The target was an OsmC family protein from Enterobacteriaceae, possibly a single domain of it. Its site was a largely helical surface that mixed charged and hydrophobic side chains, and the binder was an antibody Fv. No experimental data underlie this account, and every structure and outcome is a prediction.

Target sequence: MLVASAASCYVMTLAAMMDARKLPEADITVETTLTGVLDAGLRIAHDVHIVFDEKASAEEIQRVEVLVESADSACMVGNLLRKGGVEVTVQGHLSV

Starting design: VH: QVQLQQWGAGLLKPSETLSLTCGVYGESFSGYYWSWVRQPPGKRLEWIGEISSSGSANYHPSLKSRVTISLDMSKNQFSLNLTSVTAADTAVYFCARLDLSPREDPYPWGQGTLVTVSS VL: DIQMTQSPSFVSASVGDRVTITCRASQGIGKDLAWYQQKPGKAPKLVIYAADKLESGVPSRFSGSGSGTEFTLTISSLQPEDFATYYCQHDIFGVSFGQGTKLEIK

Modelled complex:
Amino acid sequence: MLVASAASCYVMTLAAMMDARKLPEADITVETTLTGVLDAGLRIAHDVHIVFDEKASAEEIQRVEVLVESADSACMVGNLLRKGGVEVTVQGHLSV
Amino acid sequence: QVQLQQWGAGLLKPSETLSLTCGVYGESFSGYYWSWVRQPPGKRLEWIGEISSSGSANYHPSLKSRVTISLDMSKNQFSLNLTSVTAADTAVYFCARLDLSPREDPYPWGQGTLVTVSS
Amino acid sequence: DIQMTQSPSFVSASVGDRVTITCRASQGIGKDLAWYQQKPGKAPKLVIYAADKLESGVPSRFSGSGSGTEFTLTISSLQPEDFATYYCQHDIFGVSFGQGTKLEIK
Repeated sequence: MLVASAASCYVMTLAAMMDARKLPEADITVETTLTGVLDAGLRIAHDVHIVFDEKASAEEIQRVEVLVESADSACMVGNLLRKGGVEVTVQGHLSV
Repeated sequence: QVQLQQWGAGLLKPSETLSLTCGVYGESFSGYYWSWVRQPPGKRLEWIGEISSSGSANYHPSLKSRVTISLDMSKNQFSLNLTSVTAADTAVYFCARLDLSPREDPYPWGQGTLVTVSS
Repeated sequence: DIQMTQSPSFVSASVGDRVTITCRASQGIGKDLAWYQQKPGKAPKLVIYAADKLESGVPSRFSGSGSGTEFTLTISSLQPEDFATYYCQHDIFGVSFGQGTKLEIK
């Protein structure tokens, strides 16, 4: 439940950012994991895989690369979790 | 050190086409999006649109039907065309880099061009 | 899409005063927030980027803070050359500017 909410918020945020900048559609897959223990801290990690159409330009791919980080920074669920002391990280894997 | 210089006609009659050009000096055009922004007298800055070195352009929805941004890679220049102008298009127009790329790069602006639309 | 609302619209202050200007985004934008200084007849000049990072060449009396929807620009000891209009801006969900805050020094 918590992992699914965090993943959904992240993906929706990233998609909204890409749409606002009219970036090319891409196949986005997010694998989100929860690790850690209660008294040592909890961690949520997003592994984001983005596969672009072969016609995507270098500038477009670079812009999406920046958005991977920005989406994490802007995601409401992720930020609520951070206020609760959960570490939230993102790593992007972009390919054509 | 990146510098932007802009030029074009500053006085227009209603229904004419506004045409401005911005030259990028000191660095390559590639790897960035380049913007046009305007500021009506006494009002806030308004983003018009942007273009990448691949020719991909995005425009503010309120201006999309009248605006074209184009580029000339051989001269490191990009231009703004705004058709069917009215008095509401009177503003200072700026070219600028507003790209969200890594922030170690500078955010240069052109010097501004006052465009007045009068009858 | 995203409205950027600044407050106050106008500040009158003396040299040496501490001044704080706020910017609110209509939805969360993380730290994608820049502050610009604009003097009459001139292009805007970047002061703060990424909400809290000082642009090269900008005096250290300028600082920024905030994330999400609420952001501040602070000038810790106002100087005569700081009179200007200040704008916040974001560019993640398209590009938007705040309406500006005019700072006059008396």

Numbering is sequential along each chain; H: and L: mark the binder's heavy and light chains, and unprefixed residues are the target's. Initially the heavy chain faced Arg21, Glu59, Arg63 and Val66, while the light chain reached Met17, Leu67, Ser70 and Ser73. Each mutant was built on the working design, the best so far.

Carrying L:I92V and L:G94D, the binder formed a stronger predicted interaction than the starting design. The shorter L:Val92 in CDR-L3 kept the hydrophobic contact with Met17 and Leu67 but left Ser70, and L:Asp94 made no lasting contact. Elsewhere, H:Ser54 gained a hydrogen bond to Glu59, H:Leu100 reached Arg63 and H:Pro102 met Val66, suggesting a better-seated heavy chain. Both mutations were kept.

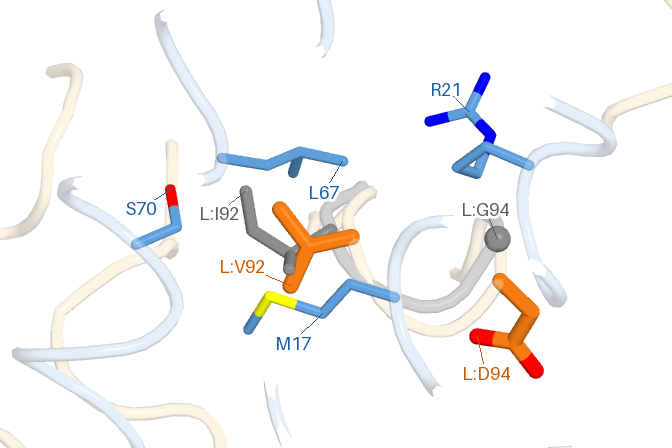
L:I92V and L:G94D are shown near Met17, Arg21, Leu67 and Ser70, with old side chains gray, new ones orange and target residues blue. The close-ups each come from a single predicted structure, whose polar contacts are dashed; a bond that most other predictions lack is treated as absent in the text.

Relative to the working design, H:P102S with L:D32H weakened the predicted interaction. L:His32 preserved the aspartate's hydrogen bond to Ser70 and touched Val66, but H:Ser102 gave up the proline's packing there. The H:Ser54–Glu59 and H:Leu100–Arg63 contacts also disappeared, which may have outweighed the gains.

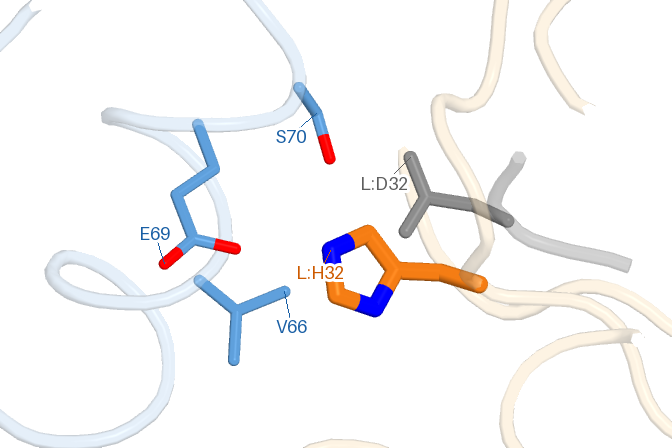
L:D32H is shown near Val66, Glu69 and Ser70, with the old binder laid onto the new pose.

With H:G31D and H:L100V, computed binding came out far weaker, and no reliable pose emerged. H:Leu100 in CDR-H3 had lain against Arg63, Val66 and Leu67, which valine might be too short to span. H:Asp31 also put a negative charge where glycine had grazed Glu59.

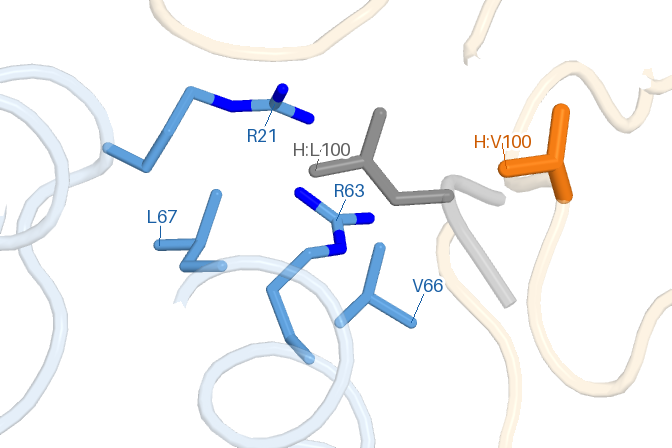
H:L100V is shown with Arg21, Arg63, Val66 and Leu67.

Under H:E50D and H:P102V, predicted affinity fell sharply, leaving the pose uncertain. H:Glu50 in CDR-H2 had formed salt bridges with Arg21 and Arg63; aspartate keeps the charge but may lack the reach. Replacing the proline beside Val66 could also have loosened CDR-H3.

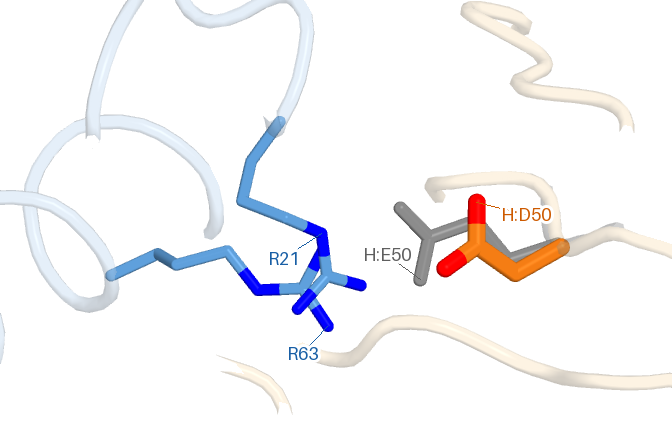
H:E50D is overlaid on the earlier pose beside Arg21 and Arg63.

With H:L100I and L:K31N, the modelled complex seemed far more loosely bound and had no dependable pose. L:Lys31 had bonded to Ser73 through its backbone, which asparagine could in principle do too. Suspicion therefore fell on H:Ile100, which, like valine, branches close to the backbone, although its effect was not isolated.

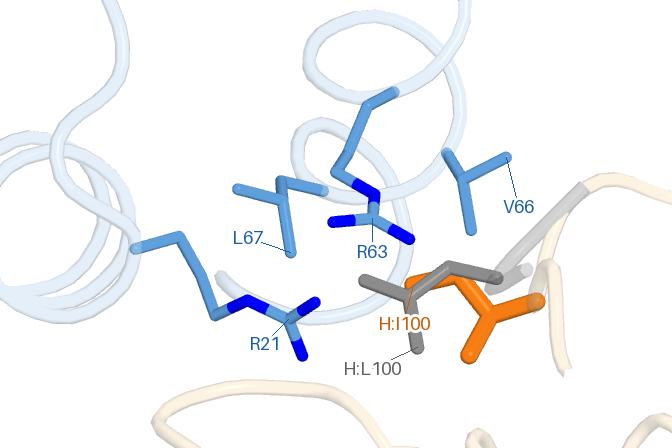
H:L100I is shown with Arg21, Arg63, Val66 and Leu67.

Carrying H:Y33F, H:P102S and L:V95F, the binder formed a much weaker predicted interaction. H:Phe33 retained the tyrosine's packing on Glu59 and Arg63 and added Glu60, while L:Phe95 settled against Arg21. As in the earlier H:P102S mutant, however, the proline's contact with Val66 was lost, along with the H:Ser54–Glu59 and H:Leu100–Arg63 contacts. Added aromatic packing apparently did not compensate.

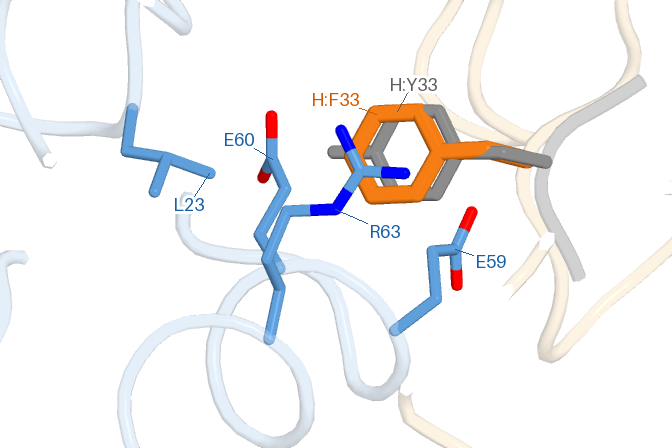
H:Y33F is shown with Leu23, Glu59, Glu60 and Arg63.

Relative to the working design, H:S54D with H:L100R made the predicted interaction far weaker, and the binder could not be placed reliably. Both plausibly introduced repulsion: aspartate replaced a hydroxyl bonded to Glu59, and arginine replaced a leucine resting on Arg63 and its hydrophobic neighbours.

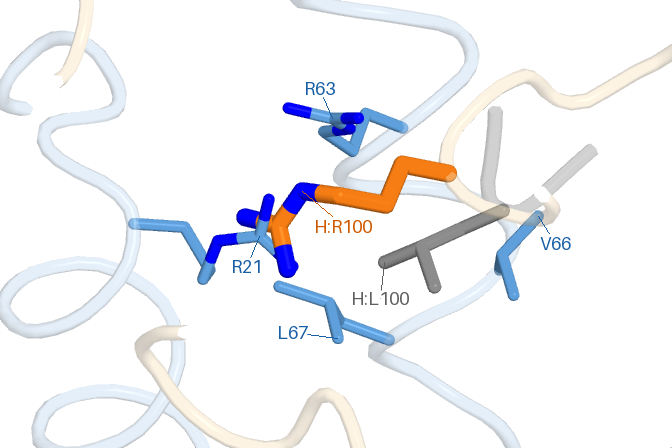
H:L100R is overlaid on the earlier pose near Arg21, Arg63, Val66 and Leu67.

With H:G31V, H:Y32D and H:P102I, computed binding came out much weaker, with no settled pose. H:Gly31 and H:Tyr32 in CDR-H1 had only brushed Glu59, but an aspartate there might repel it. Losing both a glycine and the proline at Val66 may also have reshaped the loops.

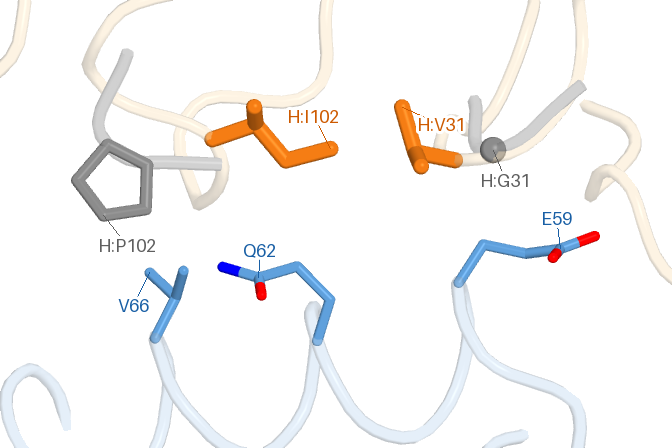
H:G31V and H:P102I are overlaid on the earlier pose near Glu59, Gln62 and Val66.

Under H:Y33R, H:N58I and L:F93N, predicted affinity dropped steeply and the pose was unresolved. The mutations removed the ring lying on Glu59 and Arg63, an amide bonded to the Arg21 backbone, and the ring on Met17, respectively. Any of these losses could have been responsible.

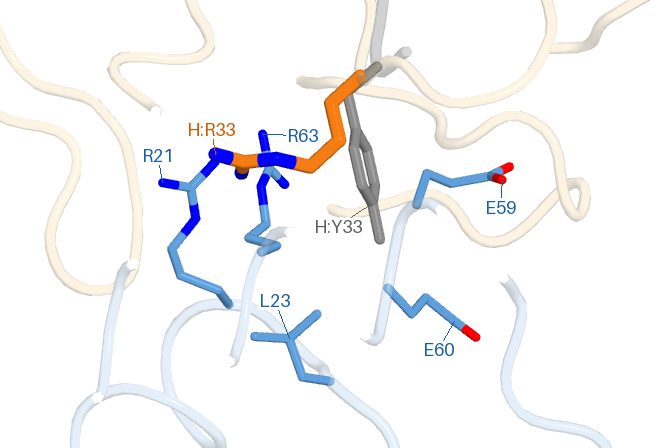
H:Y33R is overlaid on the earlier pose among Arg21, Leu23, Glu59, Glu60 and Arg63.

With H:Y33E and H:S56R, the modelled complex seemed much looser, again without a trustworthy pose. H:Ser56 had only skimmed Glu60, so arginine there offered a possible salt bridge but added bulk. H:Tyr33 had lain against both Glu59 and Arg63, so either charge in its place might meet a like charge.

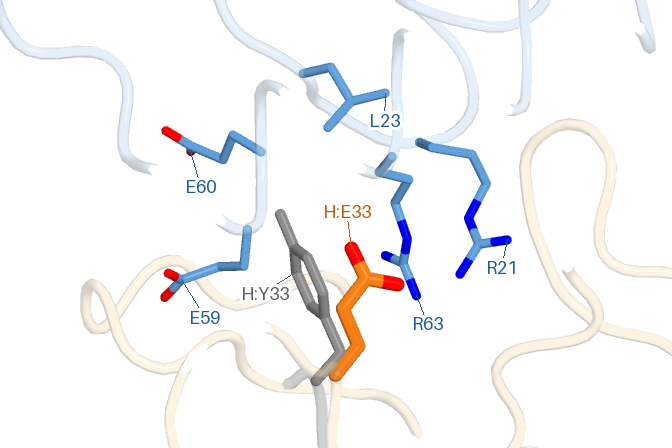
H:Y33E is overlaid on the earlier pose among Arg21, Leu23, Glu59, Glu60 and Arg63.

Carrying H:A57T and L:E55Q, the binder formed a stronger predicted interaction. Neither position, in CDR-H2 and CDR-L2 respectively, touched the target consistently before or after, so the contacts did not explain the gain. Both mutations joined the working design.

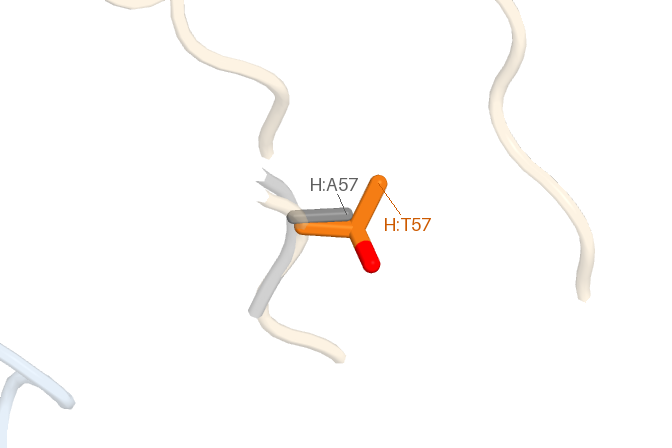
H:A57T is shown, with no target residue close enough to be drawn.

Relative to the new working design, L:G30Y with L:D32N weakened the predicted interaction. In CDR-L1, L:Tyr30 packed on Glu69 and made a backbone hydrogen bond to Ser73, where glycine had made only glancing contact. L:Asn32 still bonded to Ser70 but packed against it less. The heavy chain's hold on Glu59 and Arg63 loosened, perhaps because the binder had shifted.

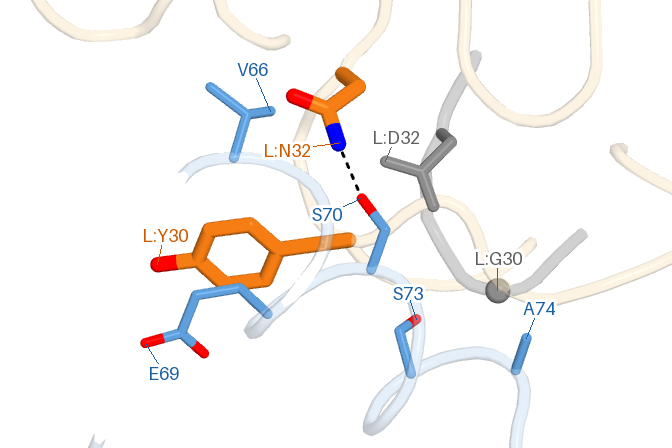
L:D32N and L:G30Y are shown with Val66, Glu69, Ser70, Ser73 and Ala74.

With H:S56T and L:G30Y, computed binding came out far weaker. H:Thr56 gained a hydrogen bond to Glu60, and L:Tyr30 again met Glu69 and Ser73. However, the backbone bonds from L:Lys31 to Ser73 and from H:Ser54 to Glu59 were lost, as was H:Leu100 packing on Arg63. The tyrosine's contacts seemed to come at the expense of established ones.

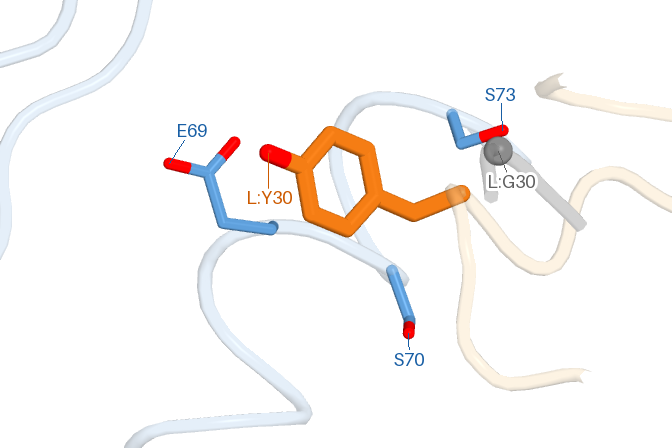
L:G30Y is shown near Glu69, Ser70 and Ser73, with the old binder laid onto the new pose.

Under L:G30Y and L:F93S, predicted affinity went down. The tyrosine made the same contacts, and the same losses recurred at Ser73, Glu59 and Arg63. L:Ser93 also forfeited the ring's packing on Met17. A new salt bridge from L:Asp91 to Arg63 was apparently insufficient to offset this.

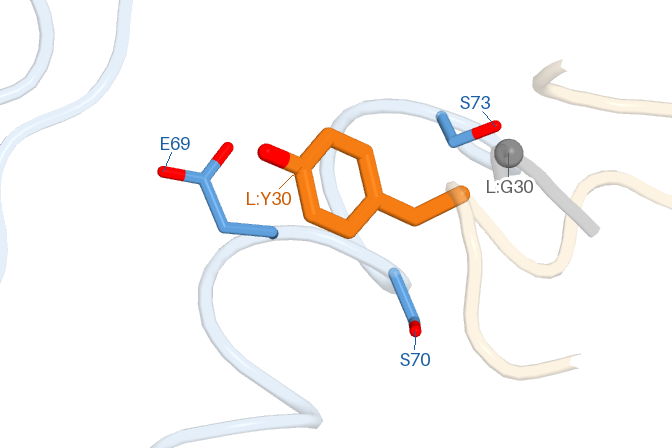
L:G30Y is shown beside Glu69, Ser70 and Ser73, with the old binder superposed on the new pose.

With H:E50K, H:D99Y and L:I29M, the modelled complex seemed far more loosely bound, and its pose was undetermined. Lysine reversed the charge that had paired with Arg21 and Arg63, the likeliest cause. Tyrosine removed another acid at the fringe of Arg63, whereas L:Ile29 had hardly touched Ala74.

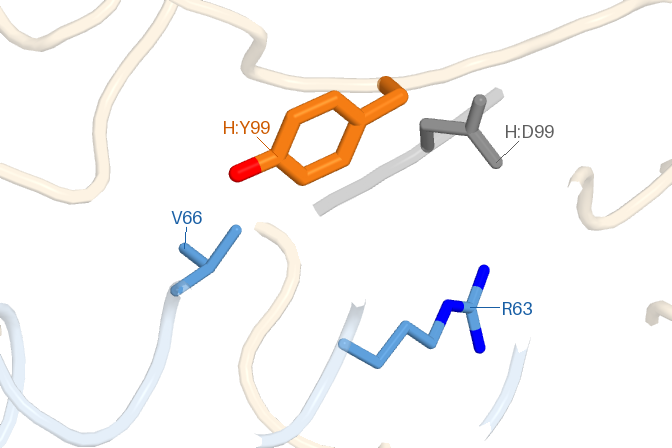
H:D99Y is overlaid on the earlier pose near Arg63 and Val66.

Carrying H:S56T, H:L98I and L:K53N, the binder formed a far stronger predicted interaction. The mutated residues themselves did little at the interface: H:Thr56 only brushed Glu60, H:Ile98 lost the leucine's backbone bond to Arg63, and L:Asn53 stayed out of contact. Instead, H:Ser52 gained a hydrogen bond to Glu59, H:Arg103 packed on Val66 and L:Lys31 packed on Ser73. The benefit was probably indirect and could not be assigned to one mutation. All three were kept.

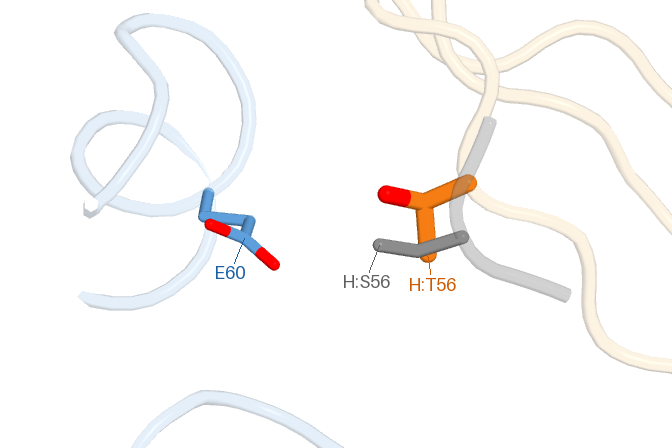
H:S56T is shown beside Glu60.

Relative to this working design, L:G30Y with L:F93S made the predicted interaction much weaker, now with no credible pose. As before, the pair added bulk near Ser73 and removed the ring from Met17, which the altered background seemed to tolerate even less.

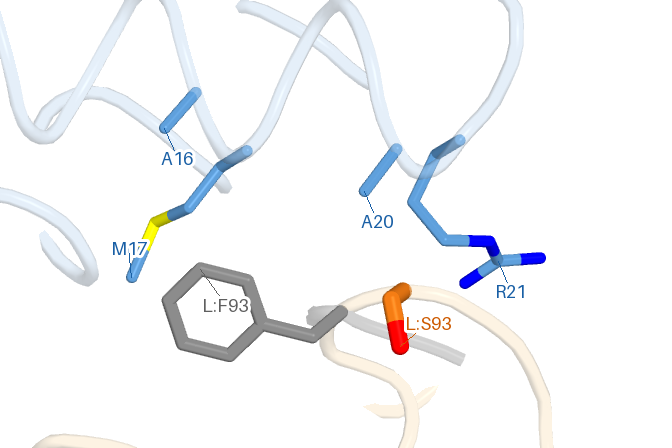
L:F93S is overlaid on the earlier pose near Ala16, Met17, Ala20 and Arg21.

With H:I98L and L:G30S, computed binding came out far weaker and the pose was unreliable. H:Ile98 had made no lasting contact, and L:Gly30 had only grazed Ser73 and Ala74. The reversion may have undone a favorable CDR-H3 shape, or CDR-L1 may have needed glycine's flexibility; the mutant could not distinguish these.

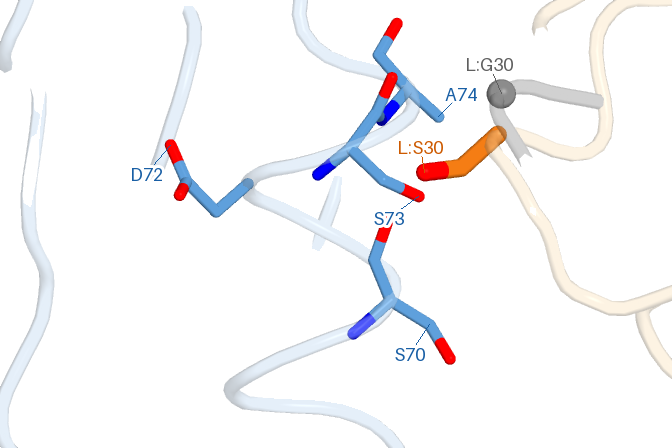
L:G30S is overlaid on the earlier pose near Ser70, Asp72, Ser73 and Ala74.

The best design carried H:S56T, H:A57T, H:L98I, L:K53N, L:E55Q, L:I92V and L:G94D. It had a confidently modelled interface and was predicted to bind far more strongly than the starting design.

Final design: VH: QVQLQQWGAGLLKPSETLSLTCGVYGESFSGYYWSWVRQPPGKRLEWIGEISSSGTTNYHPSLKSRVTISLDMSKNQFSLNLTSVTAADTAVYFCARIDLSPREDPYPWGQGTLVTVSS VL: DIQMTQSPSFVSASVGDRVTITCRASQGIGKDLAWYQQKPGKAPKLVIYAADNLQSGVPSRFSGSGSGTEFTLTISSLQPEDFATYYCQHDVFDVSFGQGTKLEIK

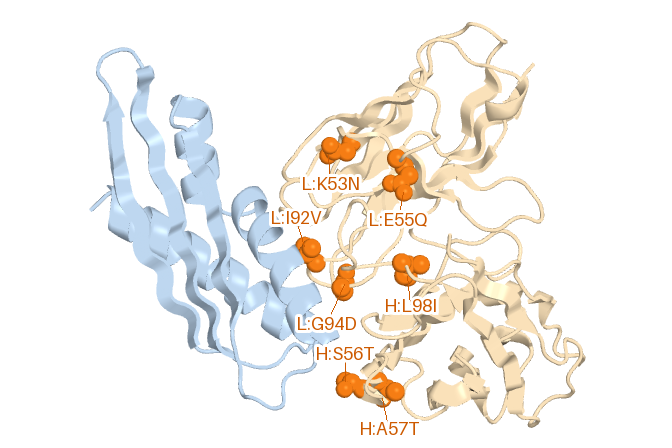
The final complex is shown with the target pale blue, the binder pale orange and side chains that differ from the start as orange spheres.

For this target, the predictions favored acids facing Arg21 and Arg63, supplied by H:Glu50 and H:Asp99, and small hydrogen-bonding side chains around Glu59, supplied by H:Ser52, H:Ser53 and H:Ser54. They favored H:Tyr33 across Glu59 and Arg63, H:Leu100 against the arginines, and H:Pro102 and H:Arg103 along Gln62 and Val66. On the light chain, they favored hydrophobic L:Val92 and L:Phe93 over the Met17–Leu67 patch, L:Lys31 and L:Asp32 bonding to Ser73 and Ser70, and the L:Asp91 backbone bond to Arg21.

They disfavored new acids near Glu59, positive charge facing the arginines, a shortened H:Glu50, and replacement of H:Tyr33, H:Leu100, H:Pro102 or L:Gly30, although no mutation was tested alone. The predicted gains came from mostly modest changes at or beyond the rim that left the central side chains in place.